# Side-chain swaps in a nanobody against a nuclear transport factor 2 family protein

The target is a nuclear transport factor 2 family protein from the Terrabacteria group.

Target sequence: MTPKELFDRQMEYLQAKAVDPLIDNNYNEDAELISLVGDPFVVKGSAALKTHFRNYLAQTGDFQEIVLTKVVETEDTFAVEAQVTLNQNGQIIQIGVYDAFHLQNGKIARHFTGIK

Starting nanobody, numbered sequentially along the chain: DVQLQESGGGSVQAGGSLTLSCTASGLIYQLHDMGWYRQAPGKERELIATITGGGRTKYKDSVQGRFIITRDNTGDNTKSTVTLQMNRLKPEDTAVYYCNTENVMFGIETWGQGTRVTVSS

The predicted pose of the binder on its target:
Amino acid sequence: MTPKELFDRQMEYLQAKAVDPLIDNNYNEDAELISLVGDPFVVKGSAALKTHFRNYLAQTGDFQEIVLTKVVETEDTFAVEAQVTLNQNGQIIQIGVYDAFHLQNGKIARHFTGIK
Amino acid sequence: DVQLQESGGGSVQAGGSLTLSCTASGLIYQLHDMGWYRQAPGKERELIATITGGGRTKYKDSVQGRFIITRDNTGDNTKSTVTLQMNRLKPEDTAVYYCNTENVMFGIETWGQGTRVTVSS
């Protein structure tokens, strides 16, 4: 699976809030999420990633629009700058995000995330 | 959704101490800043102390050195308890005190219902 194809599937899972297939299909069992939002932290492993994404997606509200403003793809990396529009109980929230996915064996081994 | 439960408060004479507590659930503690605001009668609500998920604190000048905010992230990543130790209380500290969380990614806040603190002369 190319990094682009994995990223497209990632977006489908996130918009559907499908946490179990998101982690099981897109992330290696020992994958790491490295976050630079707020105080930096690391989430490691499938179980911890599922807990993290359940809590994260419970707080996003509905994904109204995702616009990729910058894209870099290599054989094992997909990185984006994106503008995300969320609808949280009628409140429209727009945020700029940076996400980079480093693949090993066709799945995410490291996921870096931040906000503009 | 984040849920807050506040406790503590009450009446004390000037120079006394009180402890406020706030338990948040349904959060990702690393992504949520927590803090205390207060609102005195006829005044706007003001931020008095904050603490990040990593434990960094900031204080309003008027409480610096008298108030201590601490945070305990218990159980798993989904719960935090924040404590405000208020020492050497003054009548001007009389207010309703509100616990607050902010998701630092989305800027969304959750507010407690408020806890009254009365400091008599």
């Amino acid at each position: 699976m190319t990094p682009k194809e994995l990223f497209d599937r990632q977006m489908e899972y996130l918009q559907a809030k499908a946490v179990d297939p998101l982690i099981d299909n897109n992330y290696n069992e020992d994958a790491e999420l490295i976050s630079l939002v707020g105080d930096p932290f690391v989430v490691k492993g499938s179980a911890a990633l599922k807990t993290h994404f359940r809590n994260y997606l419970a707080q996003t509200g509905d994904f109204q629009e995702i616009v990729l403003t910058k894209v870099v793809e290599t054989e094992d990396t997909f990185a984006v700058e994106a503008q995300v529009t969320l609808n949280q109980n009628g409140q429209i929230i727009q945020i700029g995000v940076y996400d980079a996915f480093h693949l090993q064996n066709g799945k995410i081994a490291r996921h870096f995330t931040g906000i503009k | 959704d984040v849920q807050l439960q506040e406790s503590g408060g009450g009446s004390v004479q000037a120079g006394g101490s009180l402890t406020l507590s706030c338990t948040a659930s349904g959060l990702i503690y690393q992504l949520h800043d927590m803090g205390w605001y207060r609102q005195a009668p006829g005044k706007e609500r003001e931020l008095i102390a904050t603490i990040t998920g990593g434990g960094r604190t900031k204080y309003k000048d008027s409480v610096q050195g008298r108030f201590i905010i601490t945070r305990d992230n218990t159980g798993d990543n989904t719960k935090s308890t924040v404590t405000l130790q208020m020492n050497r209380l003054k009548p001007e500290d009389t207010a309703v005190y509100y616990c607050n969380t902010e998701n630092v990614m989305f800027g969304i806040e959750t507010w407690g219902q408020g806890t009254r603190v009365t400091v008599s002369s």

Every structure and binding outcome described here comes from computational prediction, not from measurement.

## I28F

The I28F variant scores about level with the parent sequence. In the nanobody's CDR1, I28 lies against H52, N55 and Y56 of a target helix. Phenylalanine keeps these partners and reaches Q59, but in CDR3, F106 loses the target's Y56 and I108 loses Q88. Gains and losses may simply cancel, and isoleucine stays.

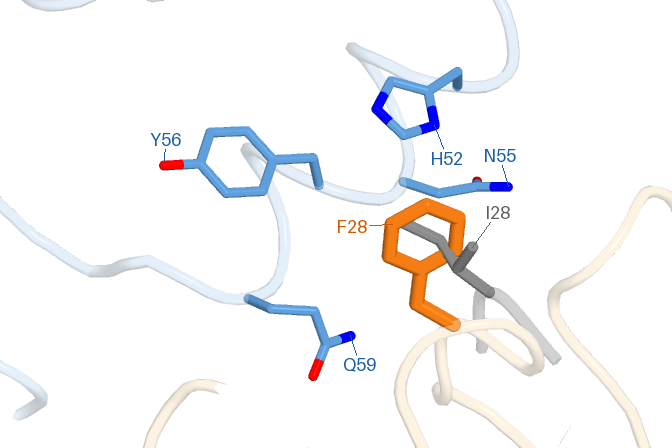
I28F beside target H52, N55, Y56 and Q59, with the old side chain in gray, the new one in orange and target residues in blue. In every panel, a dashed line is a polar contact in that particular model; the text counts only contacts that most of the models share.

## Q30T

Q30T is predicted to be deleterious. The parent's Q30, also in CDR1, rests on F41 in a target strand, whereas the threonine variant cannot be placed reliably on the target. A short, β-branched side chain may be unable to cover the ring as glutamine does. Q30 is retained.

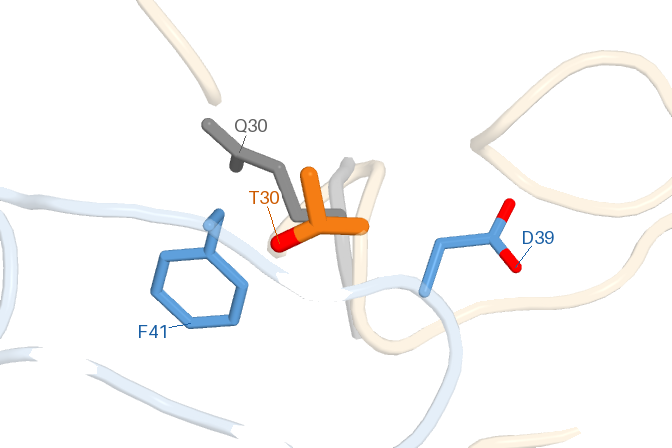
Q30T with target D39 and F41.

## T52S

T52S is predicted to be neutral and is not carried forward. In CDR2, T52 hydrogen-bonds to D39 in a target loop, while serine only grazes it. That bond seems dispensable, perhaps because the nanobody's G54 and R56 also engage the aspartate in the parent.

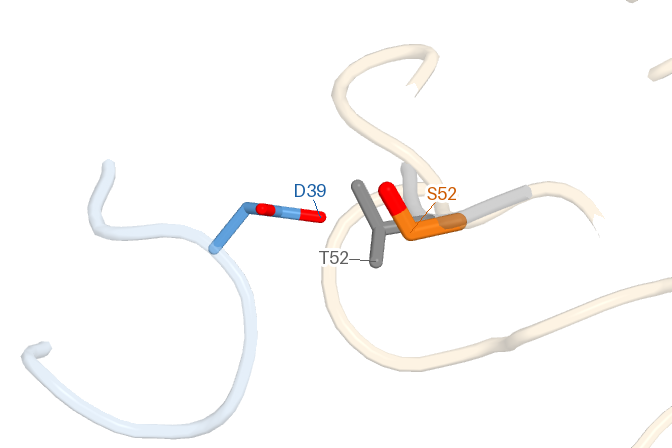
T52S with target D39.

## L27F

With L27F, predicted affinity is higher. Leucine at this CDR1 position only skims the target's N55 and Q59, while F27 makes a backbone hydrogen bond to N55. Since the bond comes from the main chain, the ring presumably helps indirectly, by settling the loop against the helix. This variant becomes the parent sequence.

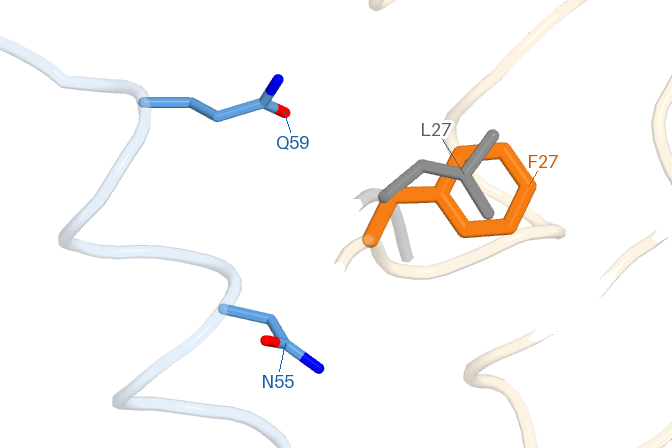
L27F with target N55 and Q59.

## F27L+H32Y

F27L+H32Y scores far below the parent sequence. In the parent, F27 bonds to the target's N55 and H32, further along CDR1, bonds to Q59; the variant has no trustworthy binding geometry. Undoing the previous gain probably costs something, and tyrosine may be too long for the histidine's place, but the two effects cannot be separated. Neither swap is kept.

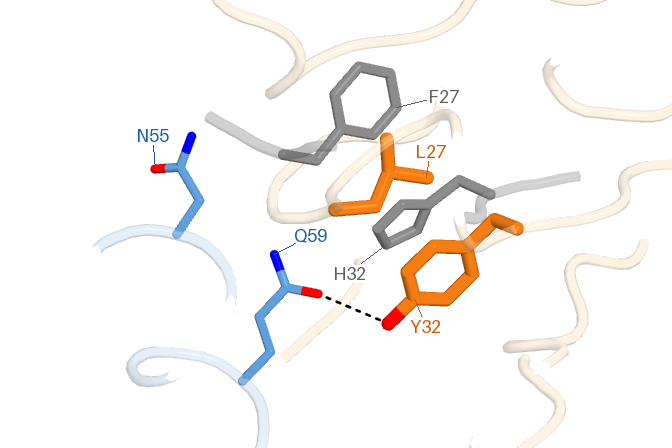
F27L+H32Y with target N55 and Q59.

## L31I+G53S

L31I+G53S is computed to be favorable. In CDR1, L31 touches the target's V37 and F41, and isoleucine keeps only V37. In CDR2, G53 offers the target's D39 a backbone hydrogen bond, while serine both bonds to it and sits against it. The salt bridge from the nanobody's R56 to D39 disappears. A small hydroxyl side chain suits a carboxylate, though either swap could account for the gain. Both enter the parent sequence.

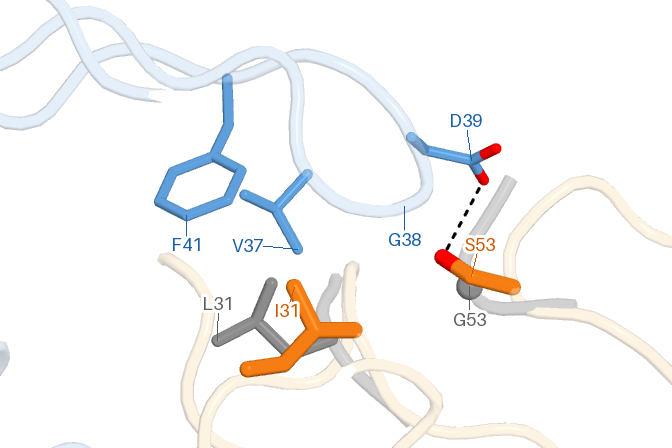
L31I+G53S with target V37, G38, D39 and F41.

## G54S+F106G

Predicted affinity is much lower for G54S+F106G, and the pair is dropped. The parent's G54 bonds through its backbone to the target's D39, and F106 fills a largely hydrophobic patch formed by the target's Y56, Q59, T60, L86 and I95. The variant's placement is too uncertain to read contacts from. Glycine would leave that patch bare and loosen CDR3, although serine at 54 may contribute too.

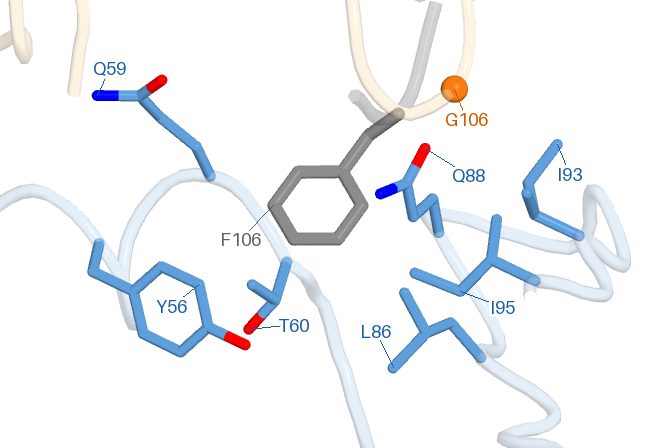
The F106G swap with target Y56, Q59, T60, L86, Q88, I93 and I95.

## G54N+F106V

G54N+F106V comes out roughly even with the parent sequence, which stays as it is. N54 preserves the backbone bond to the target's D39 and adds close contact with it. V106 gives up the phenylalanine's partners for the target's I93, which the nanobody's I108 now touches as well. Either a smaller hydrophobe is adequate here or the asparagine makes up the difference.

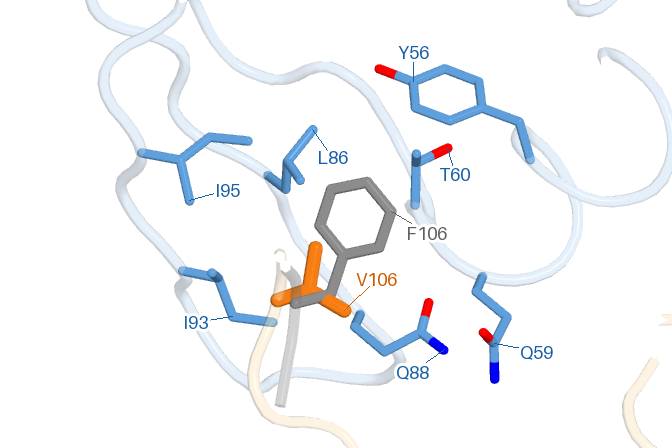
The F106V swap with target Y56, Q59, T60, L86, Q88, I93 and I95.

## H32Y+M105I

H32Y+M105I is predicted to be strongly deleterious. Y32 keeps the histidine's hydrogen bond to the target's Q59 and also leans against that residue. In CDR3, M105 spans the target's V37, Y56, I95 and I115, whereas isoleucine reaches only V37 and I95. Lost hydrophobic reach is a plausible cause, but the tyrosine cannot be cleared. Both swaps are discarded.

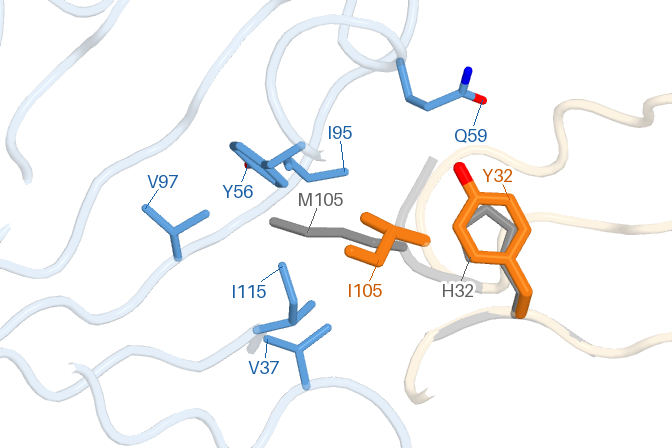
H32Y+M105I with target V37, Y56, Q59, I95, V97 and I115.

## Q30V+M105F

Q30V+M105F is computed to be highly unfavorable and is set aside. In the current parent, Q30 touches the target's D39 and F41 and shares a main-chain hydrogen bond with D39, while M105 lies in its hydrophobic site. No dependable complex emerges for the variant. Valine is β-branched like the earlier threonine, and a rigid ring may not fit where flexible methionine does, so either could be responsible.

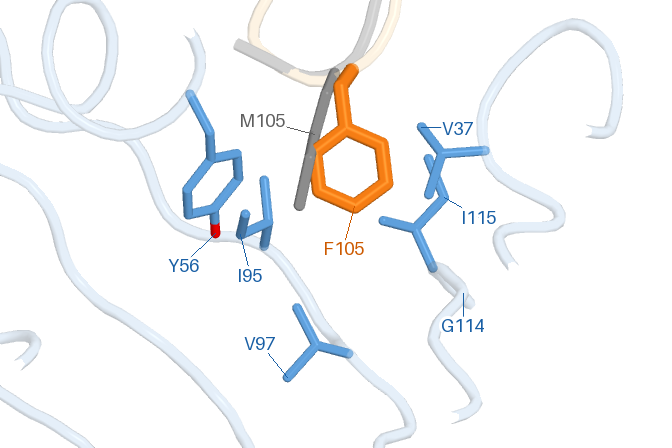
The M105F swap, with the variant laid onto the earlier design's pose, beside target V37, Y56, I95, V97, G114 and I115.

## H32Y+S53G

The H32Y+S53G variant falls far below the parent sequence and is not adopted. Y32 again bonds to the target's Q59, but glycine at 53 all but lets go of D39, which picks up a bond from the nanobody's T52. CDR1 loosens as well: F27 loses its bond to N55, I28 its contact with F41, and Q30 its main-chain bond to D39. Every variant containing H32Y has scored far lower, which casts suspicion on it, though it is never tested alone.

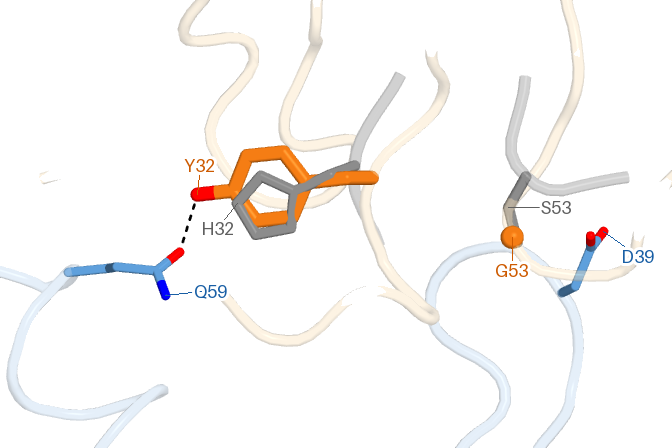
H32Y+S53G with target D39 and Q59.

## F106N+I108T

For F106N+I108T, predicted affinity drops sharply. Both CDR3 residues trade nonpolar contact for hydrogen bonding. N106 leaves the phenylalanine's patch and bonds to the backbone of the target's Q59, and T108 bonds to Q88, where isoleucine lay against Q59 and Q88. Such bonds must compete with water and probably cannot repay the lost hydrophobic burial. The parent keeps F106 and I108.

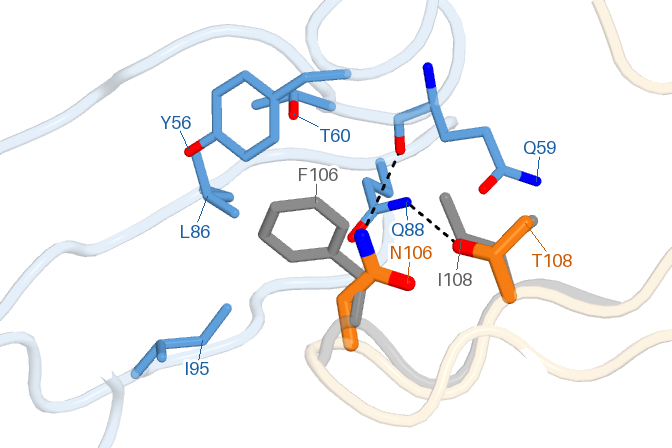
F106N+I108T with target Y56, Q59, T60, L86, Q88 and I95.

## I28N

I28N is predicted to be very deleterious. I28 now bridges the target's strand residue F41 and helix residues H52, N55 and Y56, while asparagine only brushes H52 and N55. Around the target's D39, bonds from the nanobody's Q30 and S53 give way to ones from T52 and R56. A polar amide seems a poor filler for this aromatic-lined site, so isoleucine remains.

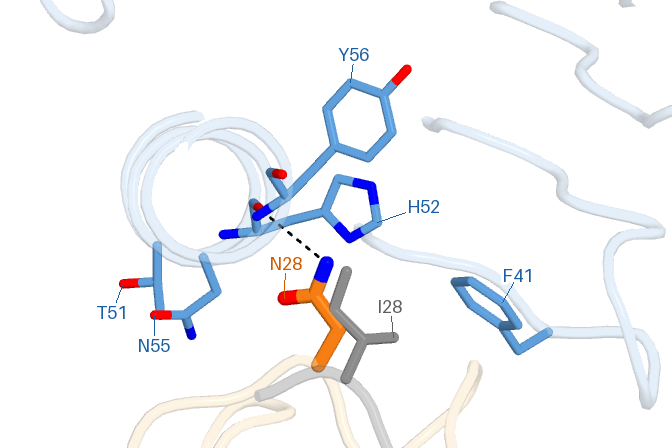
I28N with target F41, T51, H52, N55 and Y56.

## F27M

F27M leaves predicted affinity essentially unchanged. Methionine maintains the backbone hydrogen bond to the target's N55, which suggests that supporting the loop does not require an aromatic ring. With nothing gained, the parent sequence keeps F27.

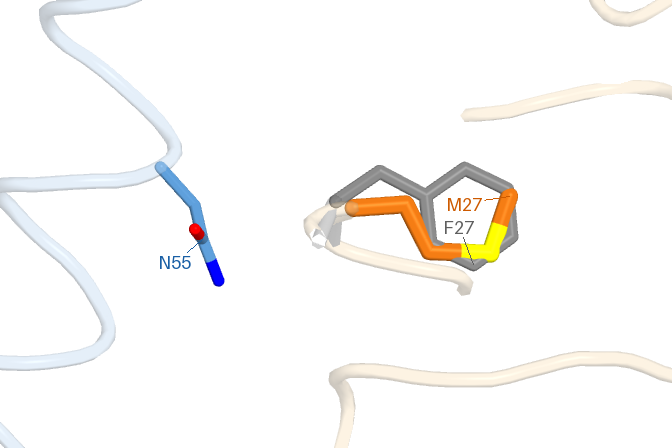
F27M with target N55.

## F27Y

F27Y scores far below the parent sequence and is rejected. The backbone bond to the target's N55 persists, so the contacts do not explain the drop. Given that phenylalanine and methionine both serve, the added hydroxyl may be unwelcome in this spot.

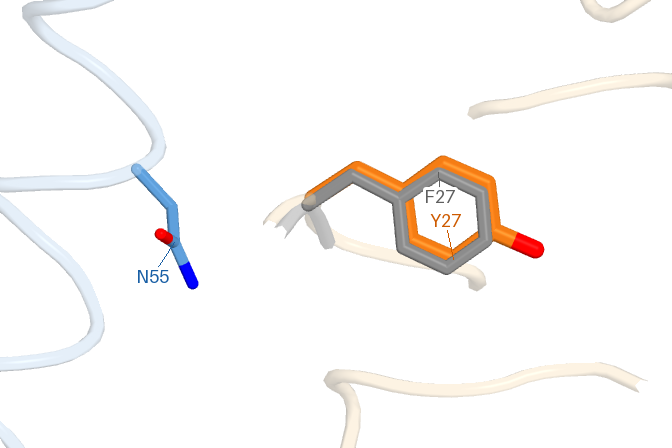
F27Y with target N55.

## I28P

I28P is computed to be strongly unfavorable. Proline retains the target's F41 but loses H52, N55 and Y56, and the neighboring F27 no longer bonds to N55. Its short ring constrains the backbone and likely draws this stretch of CDR1 off the helix. The swap is not kept.

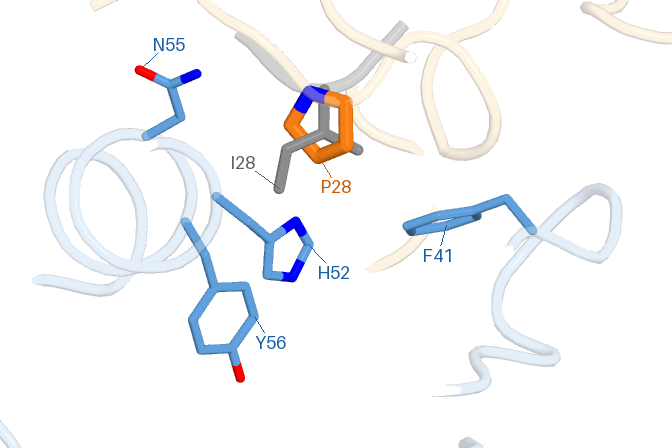
I28P with target F41, H52, N55 and Y56.

## G26D

G26D is predicted to be beneficial. At the start of CDR1, aspartate makes only glancing contact with the target's N55, just as glycine does. The change appears at the nanobody's N-terminus, where framework residue D1 now rests on the target's A58 and hydrogen-bonds to Q59. The benefit may therefore be indirect, through repositioning of the chain end. D26 joins the parent sequence.

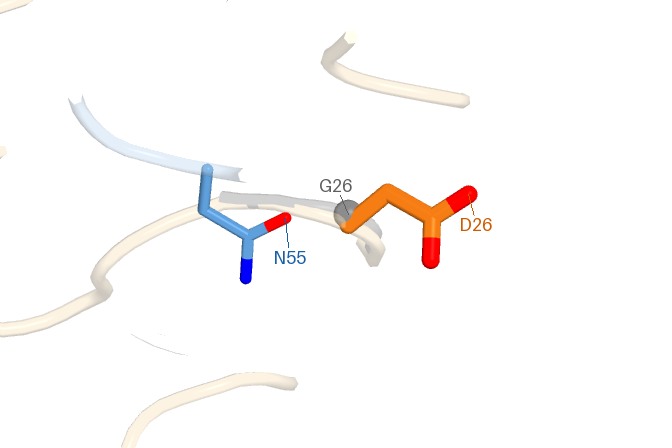
G26D with target N55.

## I28M

Predicted affinity is far lower with I28M, so the parent sequence stands. Methionine holds the target's H52, N55 and Y56 but misses F41. The nanobody's D1 leaves A58 and Q59, and F27 loses its bond to N55; new bonds from T52 and R56 to the target's D39 do not compensate. Hydrophobicity alone appears insufficient, and isoleucine's stiffer shape may help hold CDR1 in register.

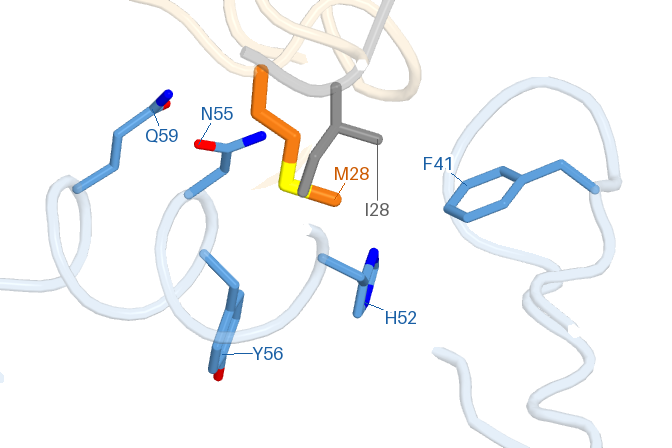
I28M with target F41, H52, N55, Y56 and Q59.

## I28V+S53Y

I28V+S53Y scores far below the parent sequence and is not taken up. The variant has no reliable docked arrangement to compare with the parent's, where I28 bridges the target's F41 and helix and S53 bonds to D39. Valine may underfill the first site and tyrosine may crowd the second, but neither is isolated.

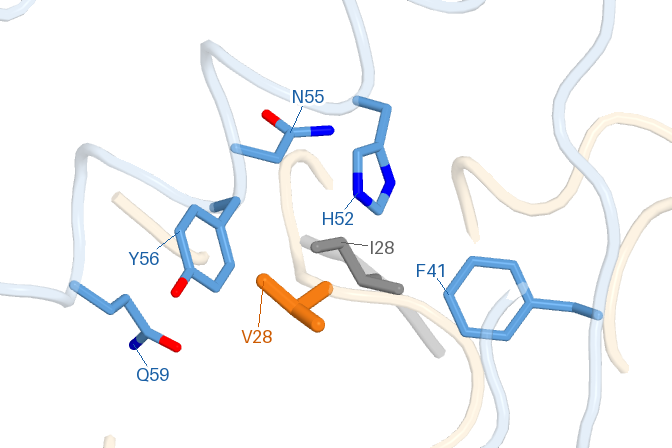
The I28V swap, with the variant laid onto the earlier design's pose, beside target F41, H52, N55, Y56 and Q59.

## The final design

The best design overall carries G26D+L27F+L31I+G53S. It scores far above the starting nanobody, and its interface is predicted with confidence.

Final sequence: DVQLQESGGGSVQAGGSLTLSCTASDFIYQIHDMGWYRQAPGKERELIATITSGGRTKYKDSVQGRFIITRDNTGDNTKSTVTLQMNRLKPEDTAVYYCNTENVMFGIETWGQGTRVTVSS

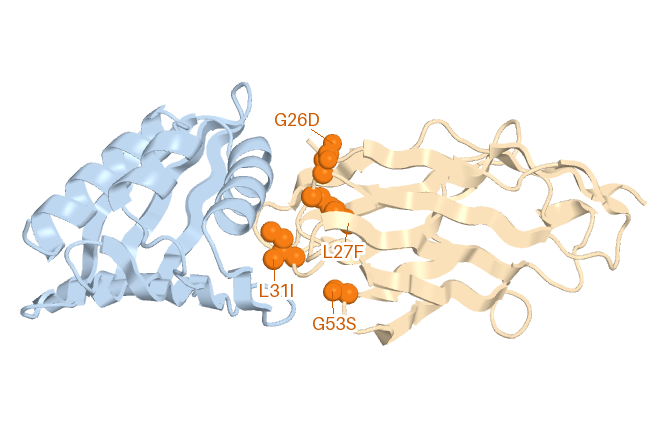
The whole final complex, with the target in pale blue, the nanobody in pale orange and side chains that differ from the start as orange spheres.

## What the target wants from a binder

Along the target's helix, the predictions favor isoleucine at nanobody position 28, wedged between F41 and H52, N55 and Y56. Phenylalanine is tolerated there in the starting sequence, but asparagine, proline and methionine are costly in later parents. Position 27 does best with phenylalanine or methionine and worse with leucine or tyrosine. Aspartate is favored at 26, apparently by bringing in the N-terminus. The nanobody's D1, H32 and N103 supply hydrogen bonds to the target's Q59, and tyrosine at 32 is best avoided, although the evidence comes only from paired swaps.

At the target's V37–D39 loop, the predictions favor glutamine at nanobody position 30 and the combination of I31 with a small, polar S53, alongside a backbone bond from position 54. Neither the T52 hydrogen bond nor the R56 salt bridge to D39 appears necessary.

For the target's hydrophobic surface around Y56, L86, I95 and I115, the predictions favor nonpolar CDR3 side chains: a long, flexible methionine at 105, phenylalanine at 106 (or valine, when paired with N54) and isoleucine at 108. Variants that replace M105, strip 106 to glycine or turn 106 and 108 polar all score far lower, though each carries two swaps. Across these sites, the predictions favor keeping well-fitted hydrophobic contact over trading it for hydrogen bonds.